The antibody Fv studied here covers a surface made of several loops, a short helix and a little strand on its target, a tyrosine-specific protein phosphatase domain-containing protein from rosids. The helix presents a glutamate, a tyrosine and a tryptophan, while the loops mix small, polar and hydrophobic side chains. All structures and binding effects described here are computed, not measured.

Target sequence: MSCFSGMNYTLITDNLIVGSQPQKPEDIDHLKQEEKVAYILNLQQDNDIEYWGIDLQPIIKRCRQLGIHHMRTPARDFDPDSLRNILPKAVSSLEWAIAEGKGRVYVHCTAGLGRAPAVAIAYMFWFCGMNVSILHCIIHFL

Starting design: VH: QVQLQESGPGLVAPSQSLSITCTVSGFSLTSRSENWVRQPPGKGLEWLGMITKKGTSYYNSALKSRLSISKDNSKSQVFLKMNSLHTDDTARYYCARIPKPRWSYWGQGTTLTVSS VL: DIVLTQSPASLSASVGETVTITCRASGNINGIVAWYQQKQGKSPQLLVYYYSTLADGVPSRFSGSGSGTQYSLKINSLQPDDFGSYYCQHESPESETFGGGTKLEIK

Numbering is sequential along each chain, and antibody residues are marked VH or VL. At the start, VH CDR2 hydrogen-bonds to target Glu50, and both antibody chains meet at target Tyr51. VH CDR3 reaches target Ser5, Gly6 and Gln23, while VL CDR1 and CDR2 cover the target loop from Thr110 to Gly114. Each mutant is made from, and compared with, the working design, meaning the best one so far.

## Mutant 1: VH R32L/M50A

The VH R32L/M50A mutant is predicted to form a far weaker complex than the starting design. VH Met50 rests against target Tyr51, whereas VH Arg32 has no lasting target contact. The mutant cannot be placed reliably on the target. Alanine probably leaves a gap beside the tyrosine ring, but the loss of the arginine could also matter. Neither substitution is kept.

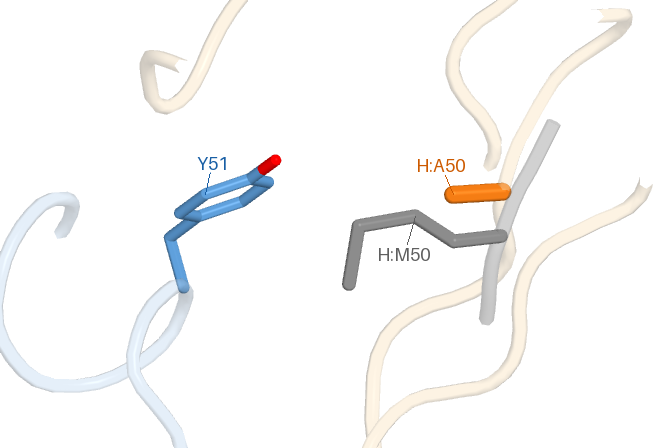
VH M50A beside target Tyr51, with the old side chain gray, the new one orange and the target blue. The close-ups each come from a single predicted structure, whose polar contacts are dashed; the text follows the consensus of the predictions, so the two can differ.

## Mutant 2: VH P101S

Taken alone, VH P101S is expected to bind less tightly than the working design. VH Pro101, in CDR3, lies against target Gln23, and with serine the binding geometry becomes uncertain. Proline's ring restricts the backbone and offers a nonpolar surface, so serine may cost both loop shape and packing. The proline stays.

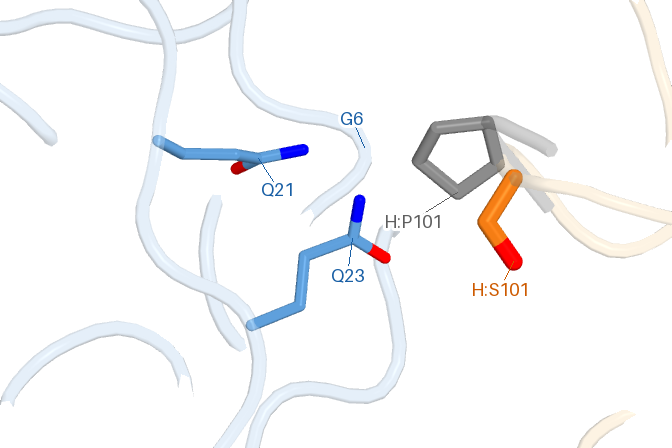
VH P101S with target Gly6, Gln21 and Gln23.

## Mutant 3: VH P101N/VL P93F

If VH P101N/VL P93F is introduced, the predicted verdict is severe impairment. These CDR3 prolines contact target Gln23 and Tyr51, respectively, and their replacements have no dependable placement. Both loops may loosen, and phenylalanine may crowd the tyrosine, but the effects cannot be separated. The pair is dropped.

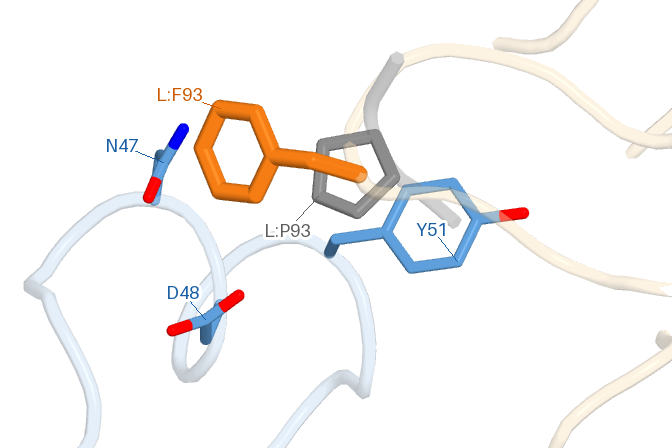
VL P93F, laid onto the earlier design's pose, with target Asn47, Asp48 and Tyr51.

## Mutant 4: VH I98V/P99H

Swapped into the working design, VH I98V/P99H boosts predicted binding. In CDR3, VH Pro99 only grazes target Tyr51 and Trp52, while histidine settles against Tyr51. Neither isoleucine nor valine at VH position 98 touches the target consistently, and elsewhere VL His90 loses its contact with target Phe78. A flat imidazole ring suits an aromatic neighbour and plausibly explains the gain, although the valine may contribute. Both substitutions are carried forward.

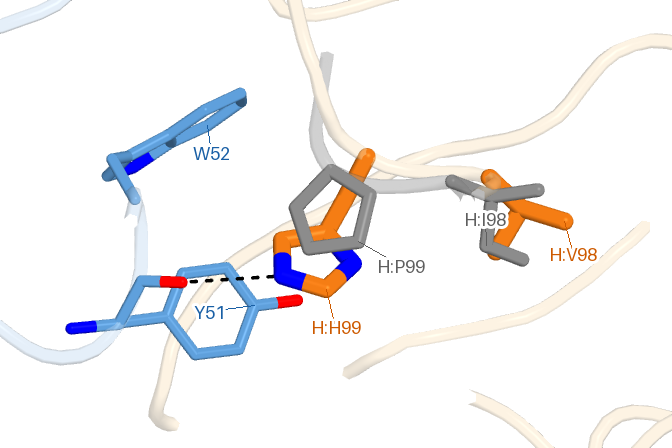
VH I98V/P99H with target Tyr51 and Trp52.

## Mutant 5: VH P101S

For VH P101S in this new background, the computed consequence is much weaker binding. VH Pro101 still leans on target Gln23, and the serine mutant finds no convincing bound arrangement. Prolines in one loop need separate judgement: VH Pro99 can be replaced, at least alongside I98V, while this one seems to support the binding shape. The working design is unchanged.

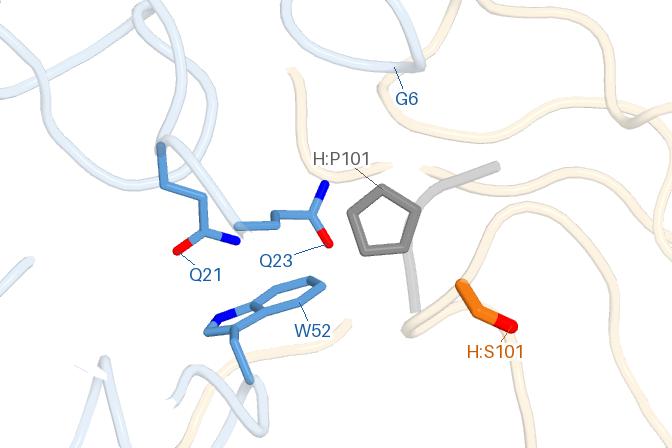
VH P101S with target Gly6, Gln21, Gln23 and Trp52.

## Mutant 6: VL I29V/V33L

The VL I29V/V33L mutant is modelled as a better binder than the working design. Both sites are in CDR1. VL position 29 only brushes target Phe78 before and after, and VL position 33 makes no stable target contact with either side chain.

Their neighbours, however, regain contacts seen in the starting design: VL Asn30 with target Gly114, and VL Ile32 with target Thr110. Redistributing hydrophobic bulk beneath the loop may seat it better. Both substitutions join the working design.

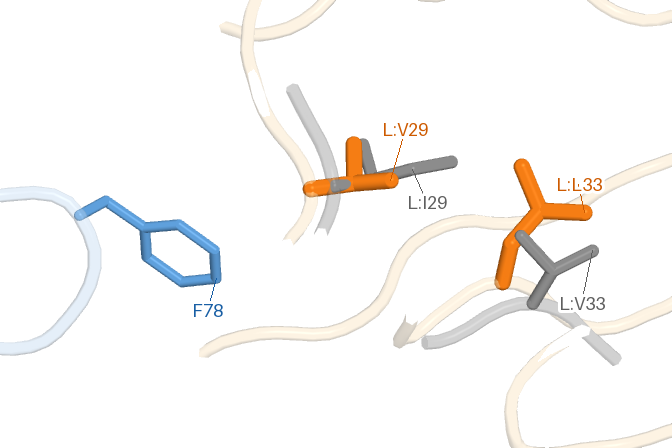
VL I29V/V33L with target Phe78.

## Mutant 7: VL Y50R

The complex with the VL Y50R mutant is predicted to be far weaker than that with the working design. VL Tyr50, in CDR2, lies against target Ser20 and Ala111 and hydrogen-bonds to the backbone of target Thr110. Arginine trades these for a hydrogen bond to the backbone of target Gly6. A flexible, charged chain apparently cannot cover these small residues as a broad ring does. The tyrosine is retained.

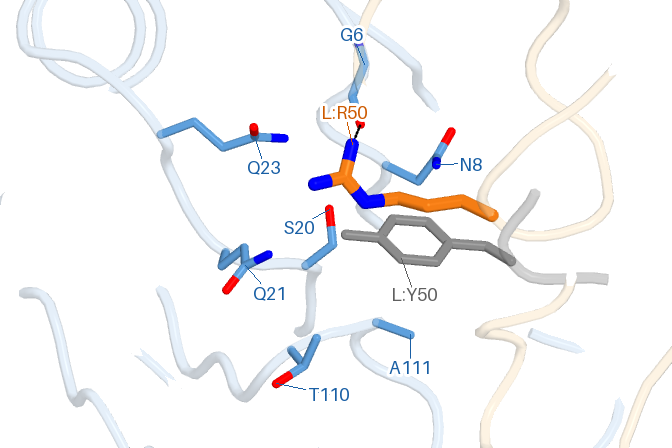
VL Y50R among target Gly6, Ser20, Thr110, Ala111 and their neighbours.

## Mutant 8: VH P101S

On its own, VH P101S is expected to bind far less tightly than the current working design. Here VH Pro101 merely skims target Gly6 and Gln23, yet serine again leaves the complex poorly defined. So large a penalty for so light a contact suggests that proline matters mainly by restraining the backbone. Serine is rejected.

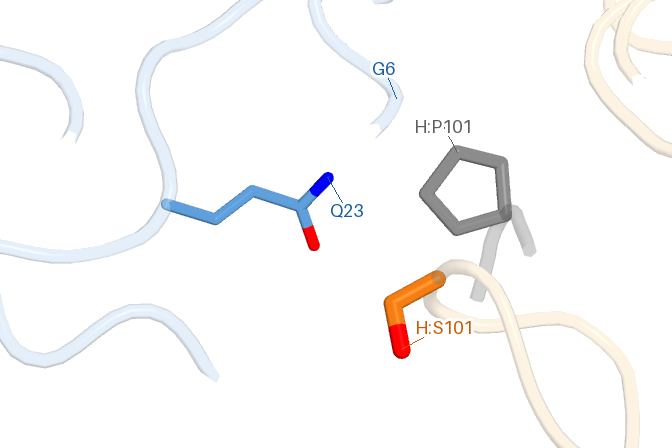
VH P101S with target Gly6 and Gln23.

## Mutant 9: VH P101S/VL E91S

Introducing VH P101S/VL E91S brings a large predicted loss of binding. The mutant removes the proline near target Gly6 and Gln23 and shortens VL Glu91, which lies in CDR3 against target Tyr51 and Trp52. Its new contacts cannot be assigned with confidence. VH P101S alone is enough for a large loss, so this says little about VL E91S. Neither is kept.

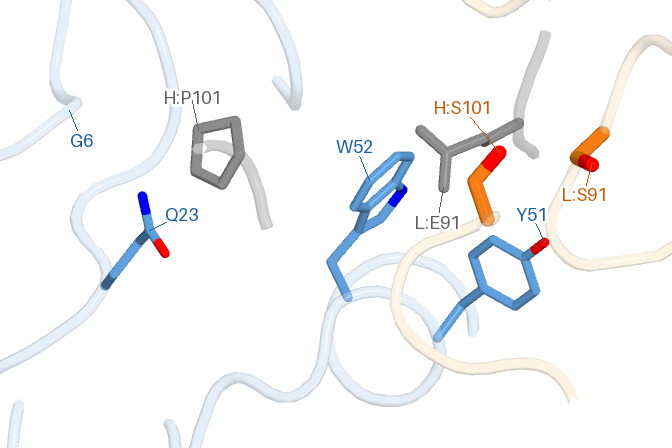
VH P101S/VL E91S with target Gly6, Gln23, Tyr51 and Trp52.

## Mutant 10: VH K100R/VL S92N

Placed in the working design, VH K100R/VL S92N impairs computed binding. VH Lys100 touches target Trp52; arginine keeps that contact and adds packing and a hydrogen bond with target Tyr51. VL Ser92 hardly reaches target Tyr51 and Phe78, whereas asparagine meets Phe78 and hydrogen-bonds through its backbone to Tyr51. Meanwhile, VL Glu91 loses its contact with that tyrosine.

These mostly richer CDR3 contacts do not explain the decline, though stripping water from polar groups can cost more than new bonds repay. The pair is set aside.

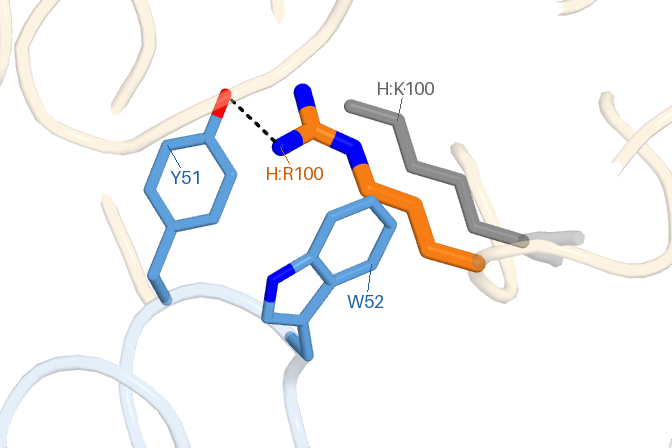
VH K100R with target Tyr51 and Trp52.

## Mutant 11: VL E91A

For VL E91A, the predicted consequence is improved binding. VL Glu91 contacts target Tyr51 and Trp52, and alanine touches only Tyr51. However, VH His99 now packs against both rings, recovering Tyr51 and adding Trp52. Trimming the glutamate probably removes an awkward charge from an aromatic environment and makes room for the histidine. As the only substitution, it earns the credit and is carried forward.

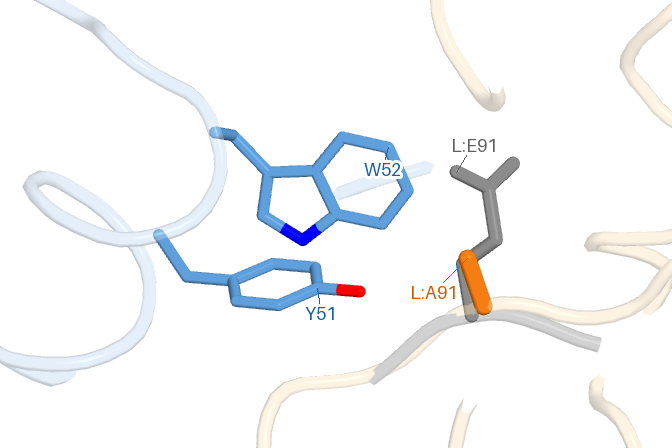
VL E91A with target Tyr51 and Trp52.

## Mutant 12: VH P101A/VL Y50L

The VH P101A/VL Y50L mutant is modelled as a far worse binder than the working design. Beforehand, VH Pro101 meets target Gln23, and VL Tyr50 covers target Ser20 and Ala111. Afterwards, no trustworthy bound structure emerges. Nonpolar character alone may not replace proline's rigidity or tyrosine's flat face, though either loss could dominate. Both substitutions are discarded.

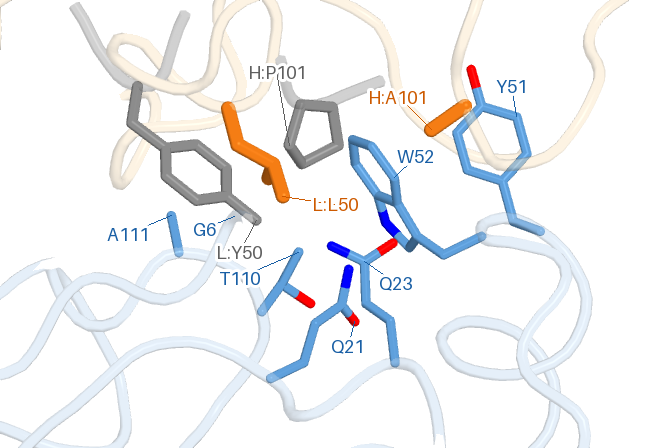
VH P101A/VL Y50L with target residues including Gln23, Thr110 and Ala111.

## Mutant 13: VL G31S/Y51F

The VL G31S/Y51F complex is predicted to hold together far less tightly than that of the working design. In CDR1, VL Gly31 scarcely reaches target Leu113, and serine makes fuller contact. In CDR2, both tyrosine and phenylalanine at VL position 51 rest on the same leucine. The contacts leave the loss unexplained. Glycine may permit a backbone shape that serine resists, or the tyrosine hydroxyl may matter. The working design stands.

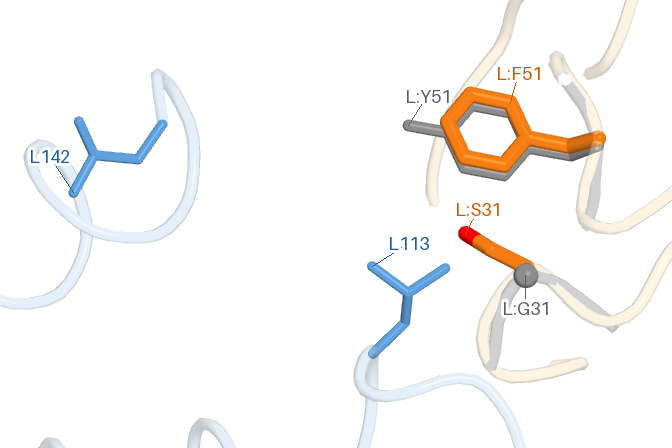
VL G31S/Y51F with target Leu113 and Leu142.

## Mutant 14: VH P101S/VL T53N

Taken as a pair, VH P101S/VL T53N is expected to bind much less tightly than the working design. VH Ser101 hydrogen-bonds to target Gln23 in place of proline's packing, and VL Asn53, in CDR2, preserves threonine's hydrogen bond to target Asn8. VH Lys100 gains contact with target Tyr51, and VL Tyr50 hydrogen-bonds to target Gln21, but VH His99 leaves target Tyr51 and Trp52.

This fits a rearrangement of VH CDR3 without its proline, although the asparagine's share is unknown. Neither substitution is adopted.

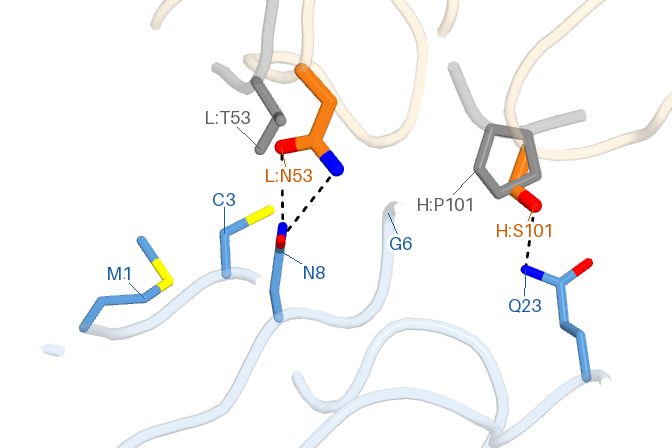
VH P101S/VL T53N with target Met1, Cys3, Gly6, Asn8 and Gln23.

## Mutant 15: VH R102K/VL I32F

If VH R102K/VL I32F is introduced, predicted binding falls sharply. VH Arg102, in CDR3, hydrogen-bonds to target Ser5 and lies along Ser5 and Gly6, despite the like charge of target Lys24 nearby. VL Ile32, in CDR1, fits against target Trp52, Thr110 and Ala111. The mutant's position on the target is unresolved. Lysine keeps the charge but lacks arginine's flat hydrogen-bonding group, and phenylalanine may overfill its niche; either could be responsible. Both are dropped.

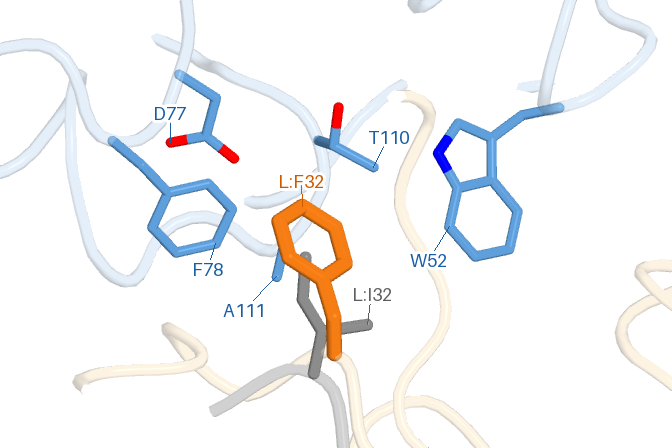
VL I32F with target Trp52, Asp77, Phe78, Thr110 and Ala111.

## Mutant 16: VL Y50E/P93F

Swapped into the working design, VL Y50E/P93F greatly impairs predicted binding. VL Tyr50 covers target Ser20 and Ala111, and VL Pro93 sits against target Tyr51, but the mutant yields no reliable interface. Glutamate, like arginine and leucine before it, lacks an aromatic face, while phenylalanine may distort CDR3. Neither substitution is tested alone, and neither is kept.

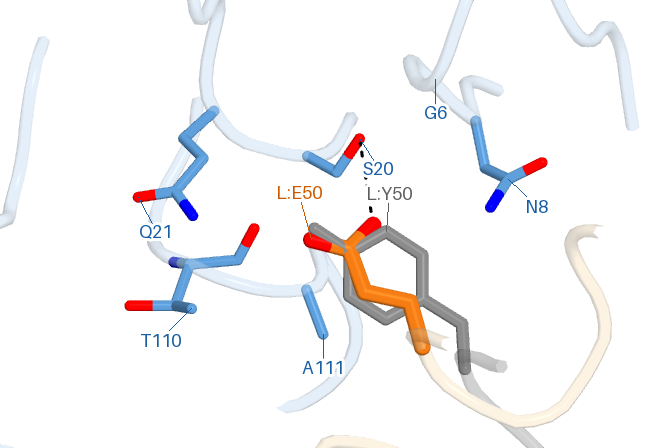
VL Y50E with target Gly6, Asn8, Ser20, Gln21, Thr110 and Ala111.

## What the predictions favor

The best design overall is mutant 11, which carries VH I98V/P99H and VL I29V/V33L/E91A. It is predicted to bind far better than the starting design, and its interface is modelled with confidence.

Final design: VH: QVQLQESGPGLVAPSQSLSITCTVSGFSLTSRSENWVRQPPGKGLEWLGMITKKGTSYYNSALKSRLSISKDNSKSQVFLKMNSLHTDDTARYYCARVHKPRWSYWGQGTTLTVSS VL: DIVLTQSPASLSASVGETVTITCRASGNVNGILAWYQQKQGKSPQLLVYYYSTLADGVPSRFSGSGSGTQYSLKINSLQPDDFGSYYCQHASPESETFGGGTKLEIK

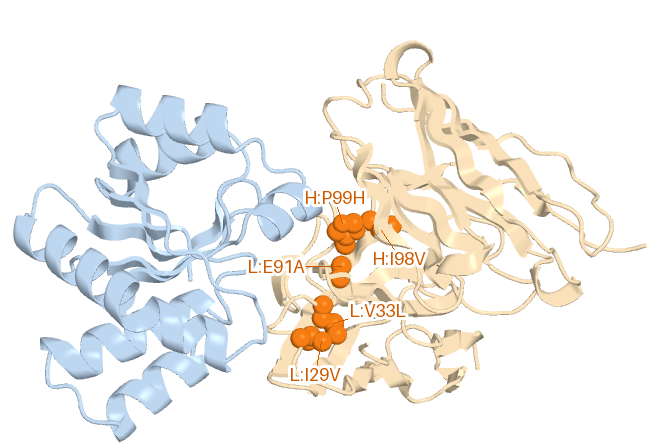
The whole final complex, with the target pale blue, the antibody pale orange and side chains that differ from the start as orange spheres.

The predictions favor close, largely uncharged packing around target Tyr51 and Trp52. VH His99 touches both rings, and VH Met50, VH Tyr58, VL Ala91 and VL Pro93 surround the tyrosine, which also hydrogen-bonds to VL Glu96 and the VL Ser92 backbone. Along the target loop from Thr110 to Gly114, the favored design places a branched aliphatic side chain at VL position 32, tyrosines at VL positions 50 and 51, and glycine at VL position 31.

Polar partners complete the modelled interface. VH Thr52 and Thr56 hydrogen-bond to target Glu50, VH Arg102 to target Ser5, VL Asn30 to target Asp77, and VL Thr53 to target Asn8. Salt bridges join VH Lys53 to target Asp55 and VL Glu94 to target Arg76.

The clearest computed preferences are to keep proline at VH position 101, keep tyrosine at VL position 50, and choose alanine over glutamate at VL position 91. Added bulk at VL positions 32 and 93 also looks best avoided, although that evidence comes only from paired substitutions. Overall, the predictions favor modest packing adjustments that appear to preserve loop shape, and extra hydrogen bonds do not by themselves bring a gain.